Engineer: The target is a DNA-binding HxlR family transcriptional regulator from Methanococcus maripaludis.

Target sequence: MILKVLSKKNMKEILELLYKHDELYFSQFLQKLGLNHNTISRVLNELIDLEMVSKREDDTGGHKLSKTYYKITEKGKKVIIFYELESVFEDLKPDQKIVYQIVSK

Starting nanobody, numbered sequentially: QVQLVESGGGLVQVGGSLRLSCVVSGSVDILLYMGWYRQAPGKRREMVADIWLSGNRSYAGSVKGRFTISRDNAKKTSYLQMNNVKPEDTGVYYCRLLFWESYWGQGTQVTVSS

Folding the sequences together gives this model.
């Protein structure tokens, strides 16, 4: 169930970071977050399994040195909207309501 | 089409203030994330400040306490209030709208002189 997954620790932090950046390689998560290697690795792998994040290999320089880059997917972007709607809901005033609409493509 | 137009850049004295504006036009249903980024000559574009639909804000460490981001949803506008500017604040300032994809303005030059 997606709500159970989304409530897991550090899921939001890592997904939001990818949302704001085009791509990140692993050490950039370490630099930008105060999380350890194992936590970041576990969350990224879980997000990849859920198809919310994708990864690619990049070969730089012409030697066999590569970095793994991580990018948010379209499914992952829908999750970001959900987190923001949660915040909007929590701040909803008594004279406000939320209206939603499903629009065909 | 979504378009972003920055304004308010120019020459400002060290320690002075400047207010940047970014107006969003076109077919945009939700202004989920709005940001201000800057690029100094020979450097990469870096985040300065951002603001979410929820009102949550973030700032780069180099501008925290000096710059304030805000938004006016009725005008589809974000603002960057720059106070106590320093020479290192010189650069081209870009606004960003992020929803399904990222939209960028053409940029506005800010030059801090002593």
């Amino acid at each position: 169930m997606i709500l159970k997954v989304l409530s897991k620790k550090n899921m939001k932090e890592i997904l939001e970071l990818l949302y704001k950046h085009d791509e990140l390689y692993f050490s950039q998560f370490l630099q930008k977050l105060g999380l350890n290697h194992n936590t970041i690795s576990r969350v990224l792998n879980e997000l990849i399994d859920l198809e919310m994040v994708s990864k690619r290999e990049d070969d730089t320089g012409g030697h066999k040195l590569s970095k793994t880059y991580y990018k948010i997917t379209e499914k992952g972007k829908k999750v970001i909207i959900f987190y923001e709607l949660e915040s909007v809901f929590e701040d909803l005033k008594p004279d406000q309501k939320i209206v939603y609409q499903i629009v065909s493509k | 089409q979504v378009q972003l137009v920055e304004s308010g850049g120019g020459l400002v004295q060290v320690g002075g203030s400047l207010r940047l504006s970014c107006v969003v036009s076109g077919s945009v249903d939700i202004l989920l994330y709005m940001g201000w980024y800057r690029q100094a000559p020979g450097k990469r574009r870096e985040m300065v400040a951002d603001i979410w639909l929820s009102g949550n804000r973030s700032y780069a460490g180099s501008v925290k306490g000096r710059f304030t981001i805000s938004r006016d949803n009725a005008k589809k506008t974000s603002y960057l209030q720059m106070n106590n500017v320093k020479p290192e604040d010189t650069g081209v300032y870009y606004c960003r709208l992020l929803f399904w994809e990222s939209y960028w303005g053409q940029g506005t030059q800010v030059t801090v002189s002593s």

Analyst: Every structure, gain and loss here is a computational estimate, not a measurement.

Engineer: Pick the word for the S54E mutant's predicted binding: stronger or weaker?

Analyst: Much weaker. Ser54 in CDR2 hydrogen-bonds to target Glu84 through backbone and side chain. The mutant has no reliable pose, perhaps because a longer, negative side chain repels Glu84.

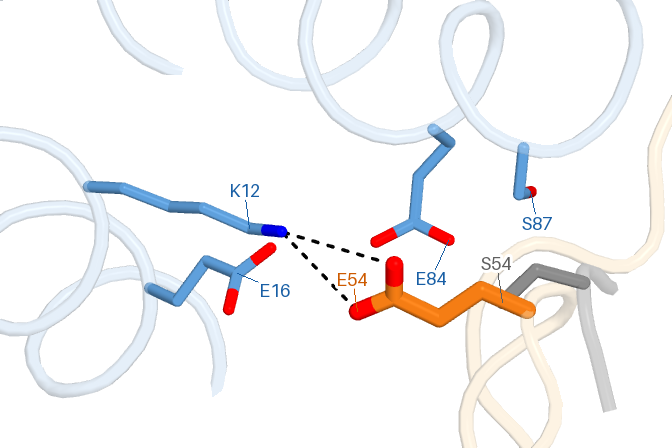
S54E near target Glu84, with the old side chain gray, the new one orange and target residues blue. Only one of the repeated predictions is pictured each time, with dashes for its possible hydrogen bonds; the text follows the consensus of the predictions, so the two can differ.

Engineer: Say whether F99L raises predicted binding.

Analyst: It does, making this the running best. Like the phenylalanine, Leu99 in CDR3 touches target Ile81 and bonds through its backbone to target Tyr19. Binder Leu53 and Ser54 gain contacts with target Glu84 and Ser87, respectively, so the smaller residue may let the nanobody settle better.

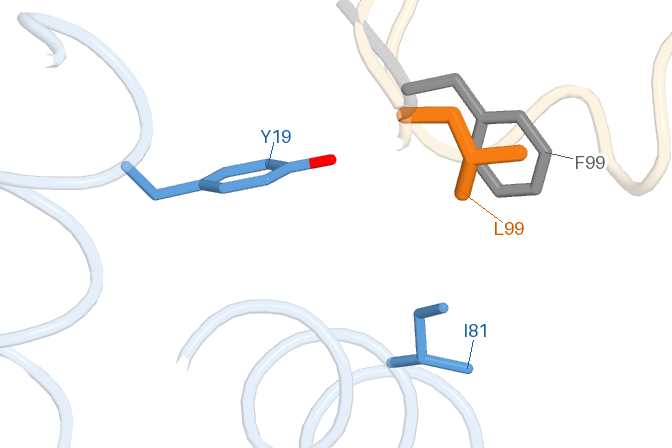
F99L beside target Tyr19 and Ile81.

Engineer: Can L98I out-bind the running best in the model?

Analyst: No, it falls short. Either residue at this CDR3 position rests against target Tyr19 and makes a backbone hydrogen bond to it, so the contacts don't explain the loss.

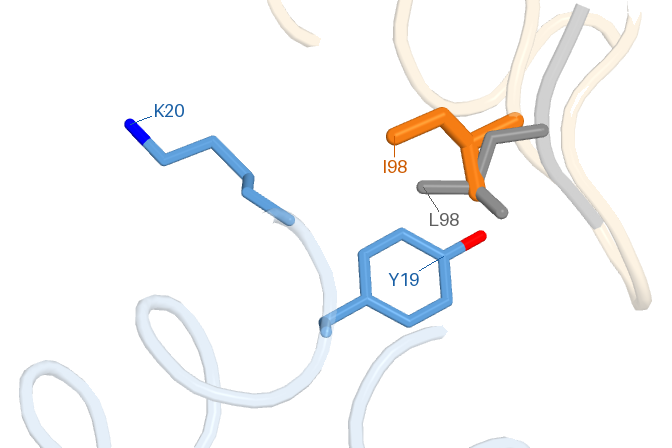
L98I beside target Tyr19 and Lys20.

Engineer: Is L53Y predicted to bind worse than the running best?

Analyst: Yes, it is worse. Leu53 in CDR2 touches target Glu84 and Val88, with a backbone bond to Glu84. Tyrosine reaches Ser87 and hydrogen-bonds to Asp91, but gives up Glu84, and binder Leu32, Ser54 and Trp100 each lose a contact. The ring seems to cost more than it adds.

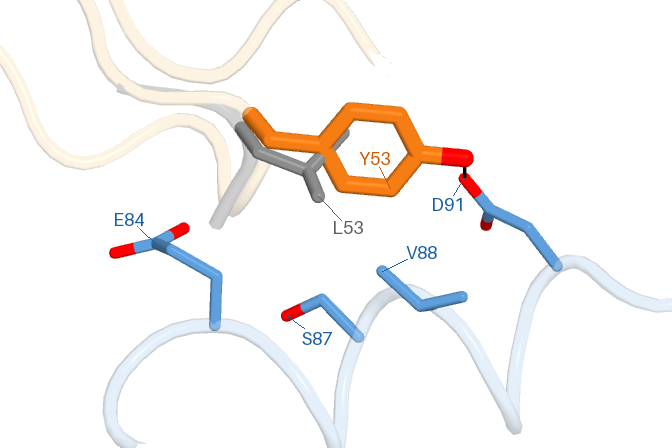
L53Y near target Glu84, Ser87, Val88 and Asp91, with the old binder overlaid on the new pose.

Engineer: Which direction does predicted binding move with D50Y?

Analyst: Sharply downward. Asp50 in CDR2 forms a salt bridge with target Lys20. With bulky, neutral tyrosine, no dependable pose emerges, suggesting that this charge pair anchors the interface.

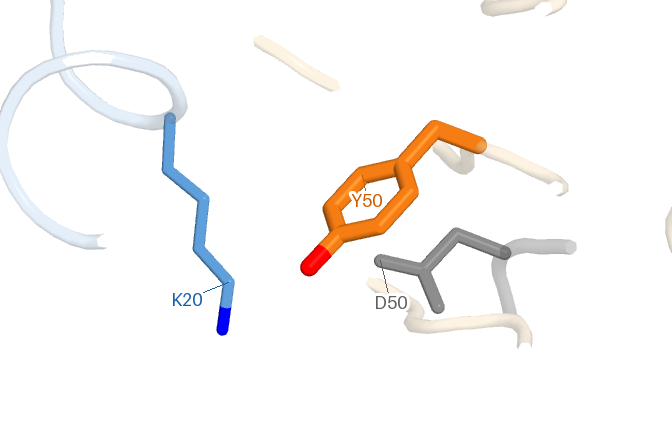
D50Y beside target Lys20.

Engineer: Is the L32W mutant's computed binding stronger or weaker?

Analyst: Far weaker. Leu32 in CDR1 sits against target Tyr19, Ile81 and Glu84. Tryptophan trades Tyr19 for Leu85. New contacts form elsewhere, but binder Leu99 loses its backbone bond to Tyr19 and binder Trp52 leaves target Lys20. The large ring probably displaces its neighbors.

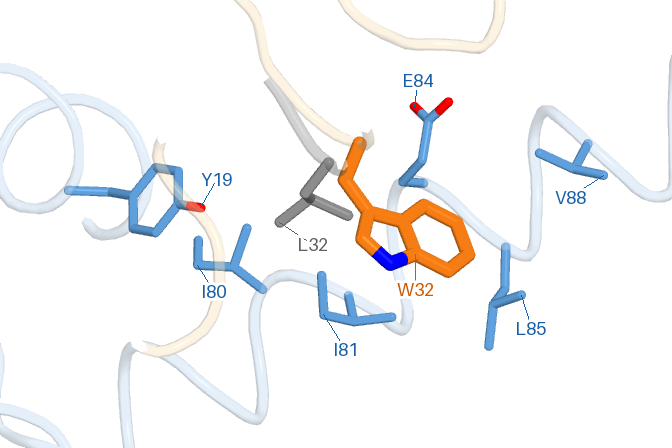
L32W among target Tyr19, Ile81, Glu84 and Leu85.

Engineer: Say whether L98G/W100F raises modelled binding.

Analyst: It doesn't; it lowers it greatly, and the pose changes. Gly98 loses leucine's hold on target Tyr19. Phe100, also in CDR3, still touches target Lys78 and Ile81 but lacks tryptophan's packing and backbone bond with Lys77. Either mutation could be responsible.

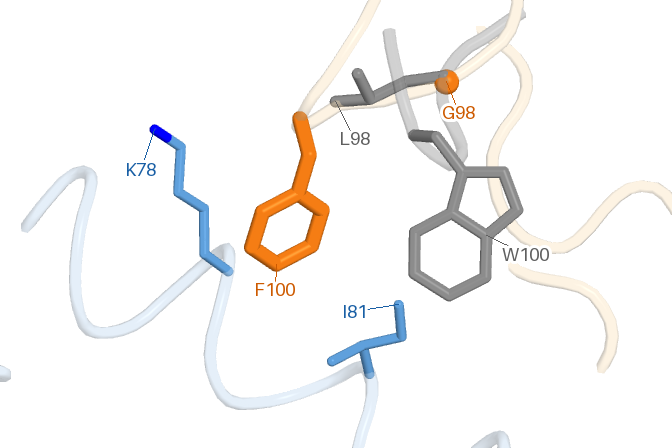
L98G/W100F with target Lys78 and Ile81, the old binder overlaid on the new pose.

Engineer: Can W100Y be expected to out-bind the running best?

Analyst: No, it falls short. Tyrosine keeps the backbone bond to target Lys77 and still meets Lys77, Lys78 and Ile81. The contacts give no explanation, though tryptophan's broader ring may cover them better.

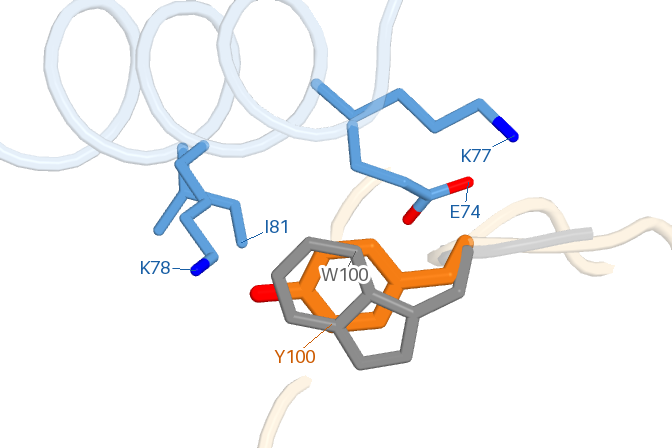
W100Y beside target Lys77, Lys78 and Ile81.

Engineer: Is N56S/R96K a worse binder in the predictions?

Analyst: Yes, far worse, with no trustworthy pose. Asn56 in CDR2 only grazes target Ser87 and Asp91, while Arg96 in CDR3 hydrogen-bonds to the backbone of target Lys20. Lysine might not reproduce that bond, but the two mutations can't be separated.

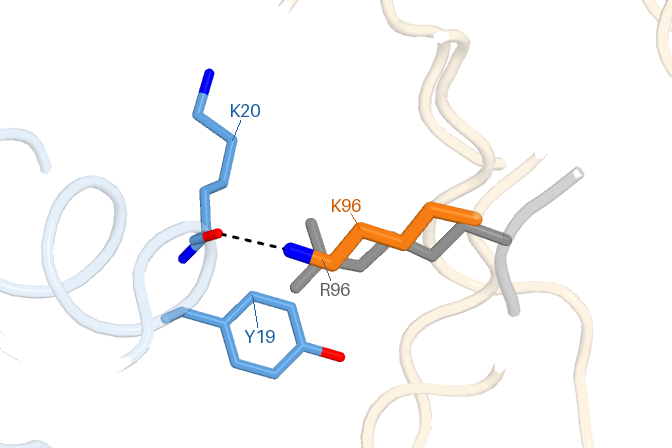
R96K near target Tyr19 and Lys20.

Engineer: Which way does computed binding move with Y33L/N56R?

Analyst: Upward, and both mutations join F99L in the running best. In CDR1, Leu33 keeps tyrosine's contact with target Lys20 and adds Tyr19. Arg56 replaces a glancing contact with salt bridges to target Glu16 and Glu84, despite the nearby positive Lys12. Both changes plausibly help.

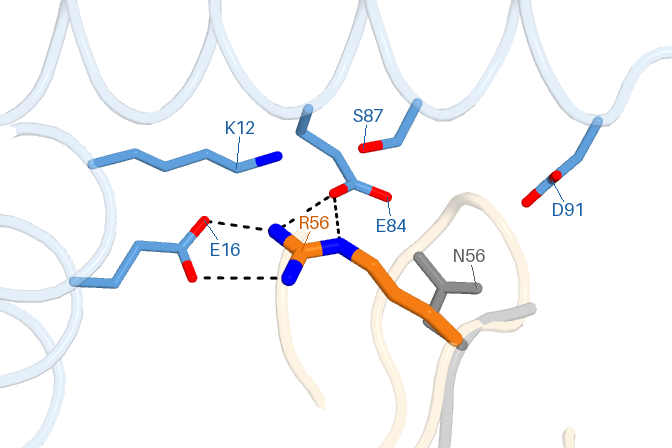
N56R among target Lys12, Glu16 and Glu84.

Engineer: Pick the word for L32R's predicted binding: stronger or weaker?

Analyst: Weaker. Arginine gains a salt bridge to target Glu84 and hydrogen bonds to Tyr19 and the Lys77 backbone. However, target Ile81 loses contact with both this position and binder Trp100, and binder Leu53 loses its Glu84 bond and Val88 contact. Compact, nonpolar packing seems to matter more here.

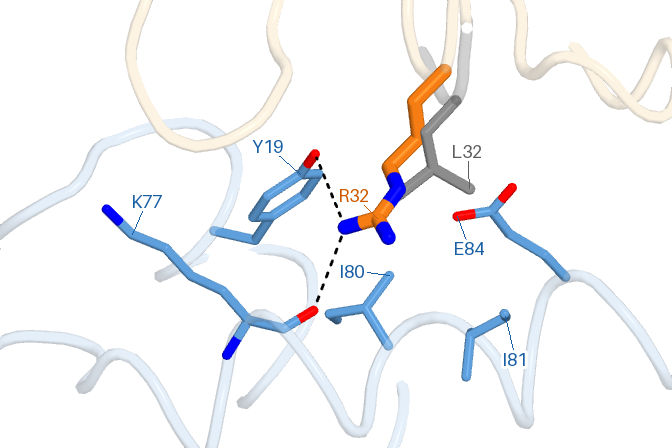
L32R among target Tyr19, Lys77, Ile81 and Glu84.

Engineer: Say whether S54D raises computed binding.

Analyst: It doesn't; it lowers it. Aspartate keeps the backbone bond to target Glu84 but replaces serine's side-chain bond with a negative charge beside that glutamate. Binder Leu53 loses its Glu84 bond too. Repulsion is a likely cause, as with S54E.

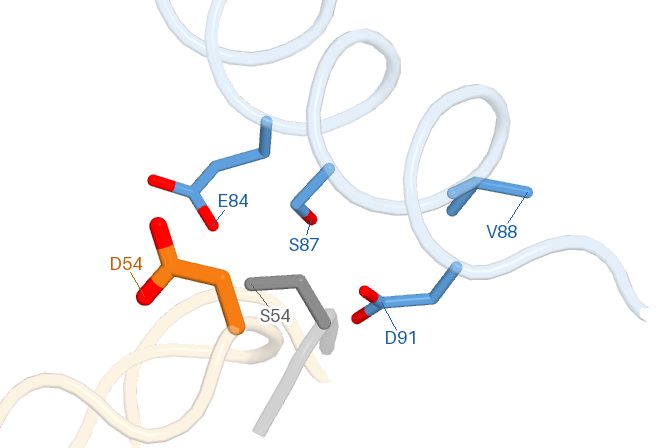
S54D beside target Glu84 and Ser87.

Engineer: Can R56W out-bind the running best, as modelled?

Analyst: No, it falls far short. Tryptophan makes no lasting target contact, and the salt bridges to Glu16 and Glu84 vanish. This suggests that Arg56 contributes in its own right.

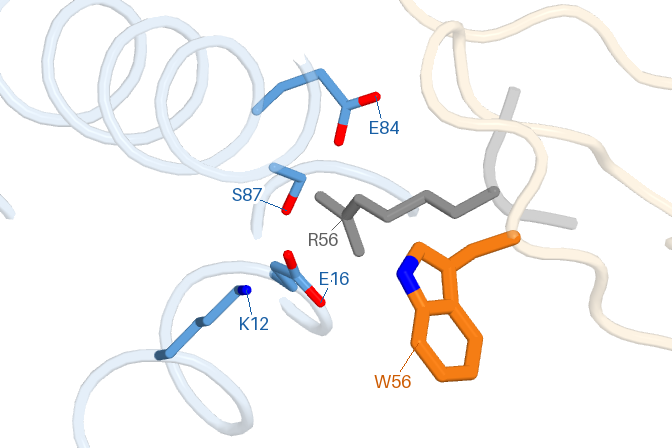
R56W near target Lys12, Glu16 and Glu84.

Engineer: Is L32M/R96E predicted to bind worse?

Analyst: Yes, much worse. Met32 retains target Ile81 and Glu84 but loses Tyr19, Glu96 lacks arginine's bond to the target Lys20 backbone, and binder Leu53 loses its Glu84 bond. Glutamate cannot donate a hydrogen bond as arginine does, though either mutation may drive the drop.

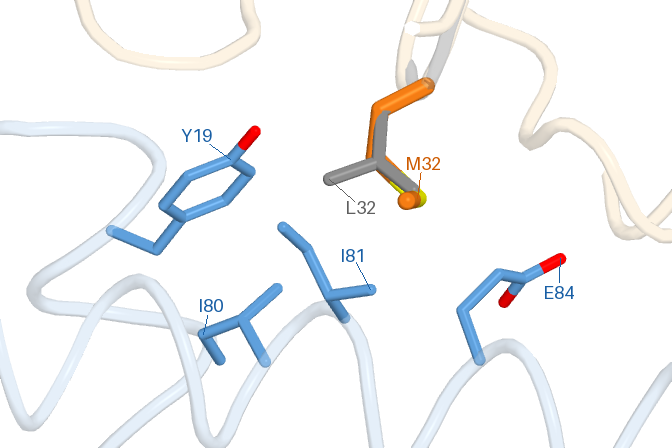
L32M among target Tyr19, Ile81 and Glu84.

Engineer: Which direction does modelled binding move with S54K/L99K?

Analyst: Steeply downward. Lys54 forms a salt bridge with target Asp91 but loses both of serine's Glu84 bonds, and binder Leu53 loses its own. Lys99 keeps the backbone bond to target Tyr19 but leaves Ile81. One new charge pair apparently can't repay these combined losses.

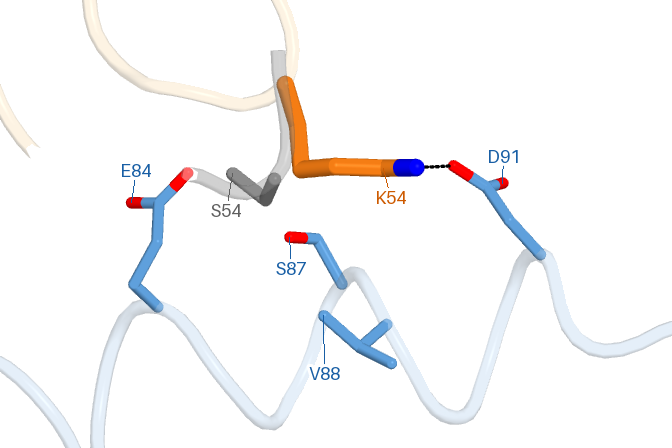
S54K near target Glu84, Ser87 and Asp91.

Engineer: Is W52K/S54R predicted to be stronger or weaker?

Analyst: Far weaker, with no convincing pose. Trp52 in CDR2 spans target Glu16, Tyr19, Lys20, Ile80 and Glu84. Lysine probably can't replace that broad surface, but serine's hydroxyl goes too, so the blame can't be assigned.

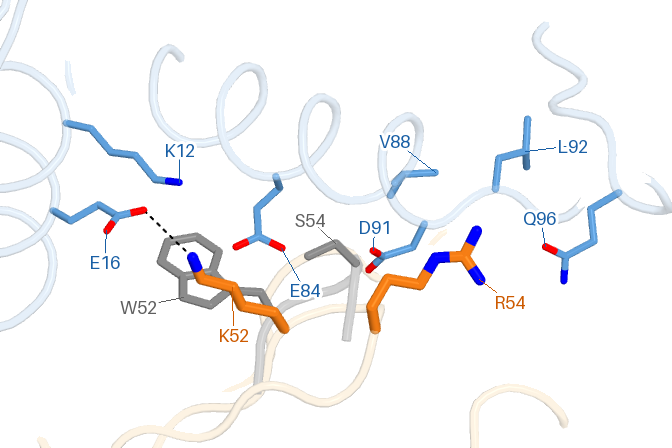
W52K/S54R near target Glu16, Glu84 and Asp91.

Engineer: Say whether R56L raises predicted binding.

Analyst: It doesn't; it lowers it. Leucine, like tryptophan, finds no stable target contact. It removes the positive charge near target Lys12, but the lost salt bridges to Glu16 and Glu84 seem to outweigh that relief.

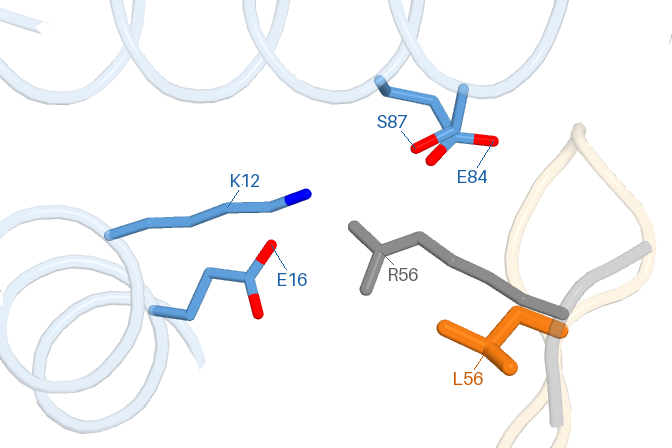
R56L near target Lys12, Glu16 and Glu84.

Engineer: Which design is best overall?

Analyst: Y33L/N56R/F99L, predicted to bind far better than the start, with moderate confidence in its interface.

Final sequence: QVQLVESGGGLVQVGGSLRLSCVVSGSVDILLLMGWYRQAPGKRREMVADIWLSGRRSYAGSVKGRFTISRDNAKKTSYLQMNNVKPEDTGVYYCRLLLWESYWGQGTQVTVSS

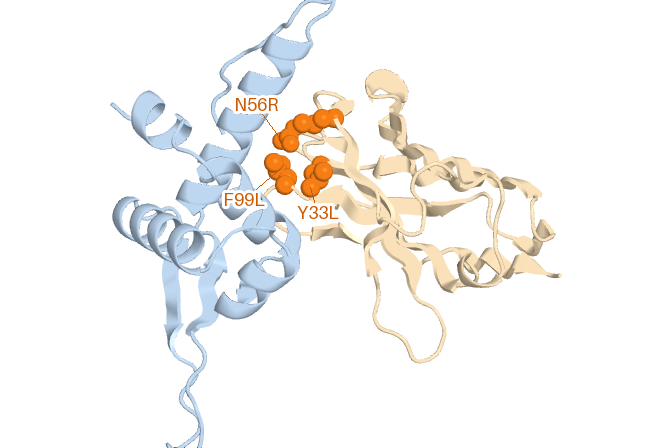
The final complex, target pale blue and binder pale orange, with the Y33L/N56R/F99L side chains as orange spheres.

Engineer: What does this target want from a binder?

Analyst: The predictions favor nonpolar packing on its helices around Tyr19 and Ile81, using binder leucines at 32, 33, 98 and 99 and broad tryptophans at 52 and 100. They favor matched charges, with binder Asp50 facing target Lys20 and binder Arg56 facing target Glu16 and Glu84. Binder Arg96 bonds to the Lys20 backbone, while Leu53 and small, neutral Ser54 hold Glu84. The cases for Leu33, Trp52 and Arg96 rest on contacts and paired mutations only.

They disfavor large rings at binder positions 32, 50 and 53, charge at 32 or 54, nonpolar replacements for Arg56, and even conservative swaps at 98 and 100. New polar contacts tend not to pay when they disturb the existing packing and backbone bonds.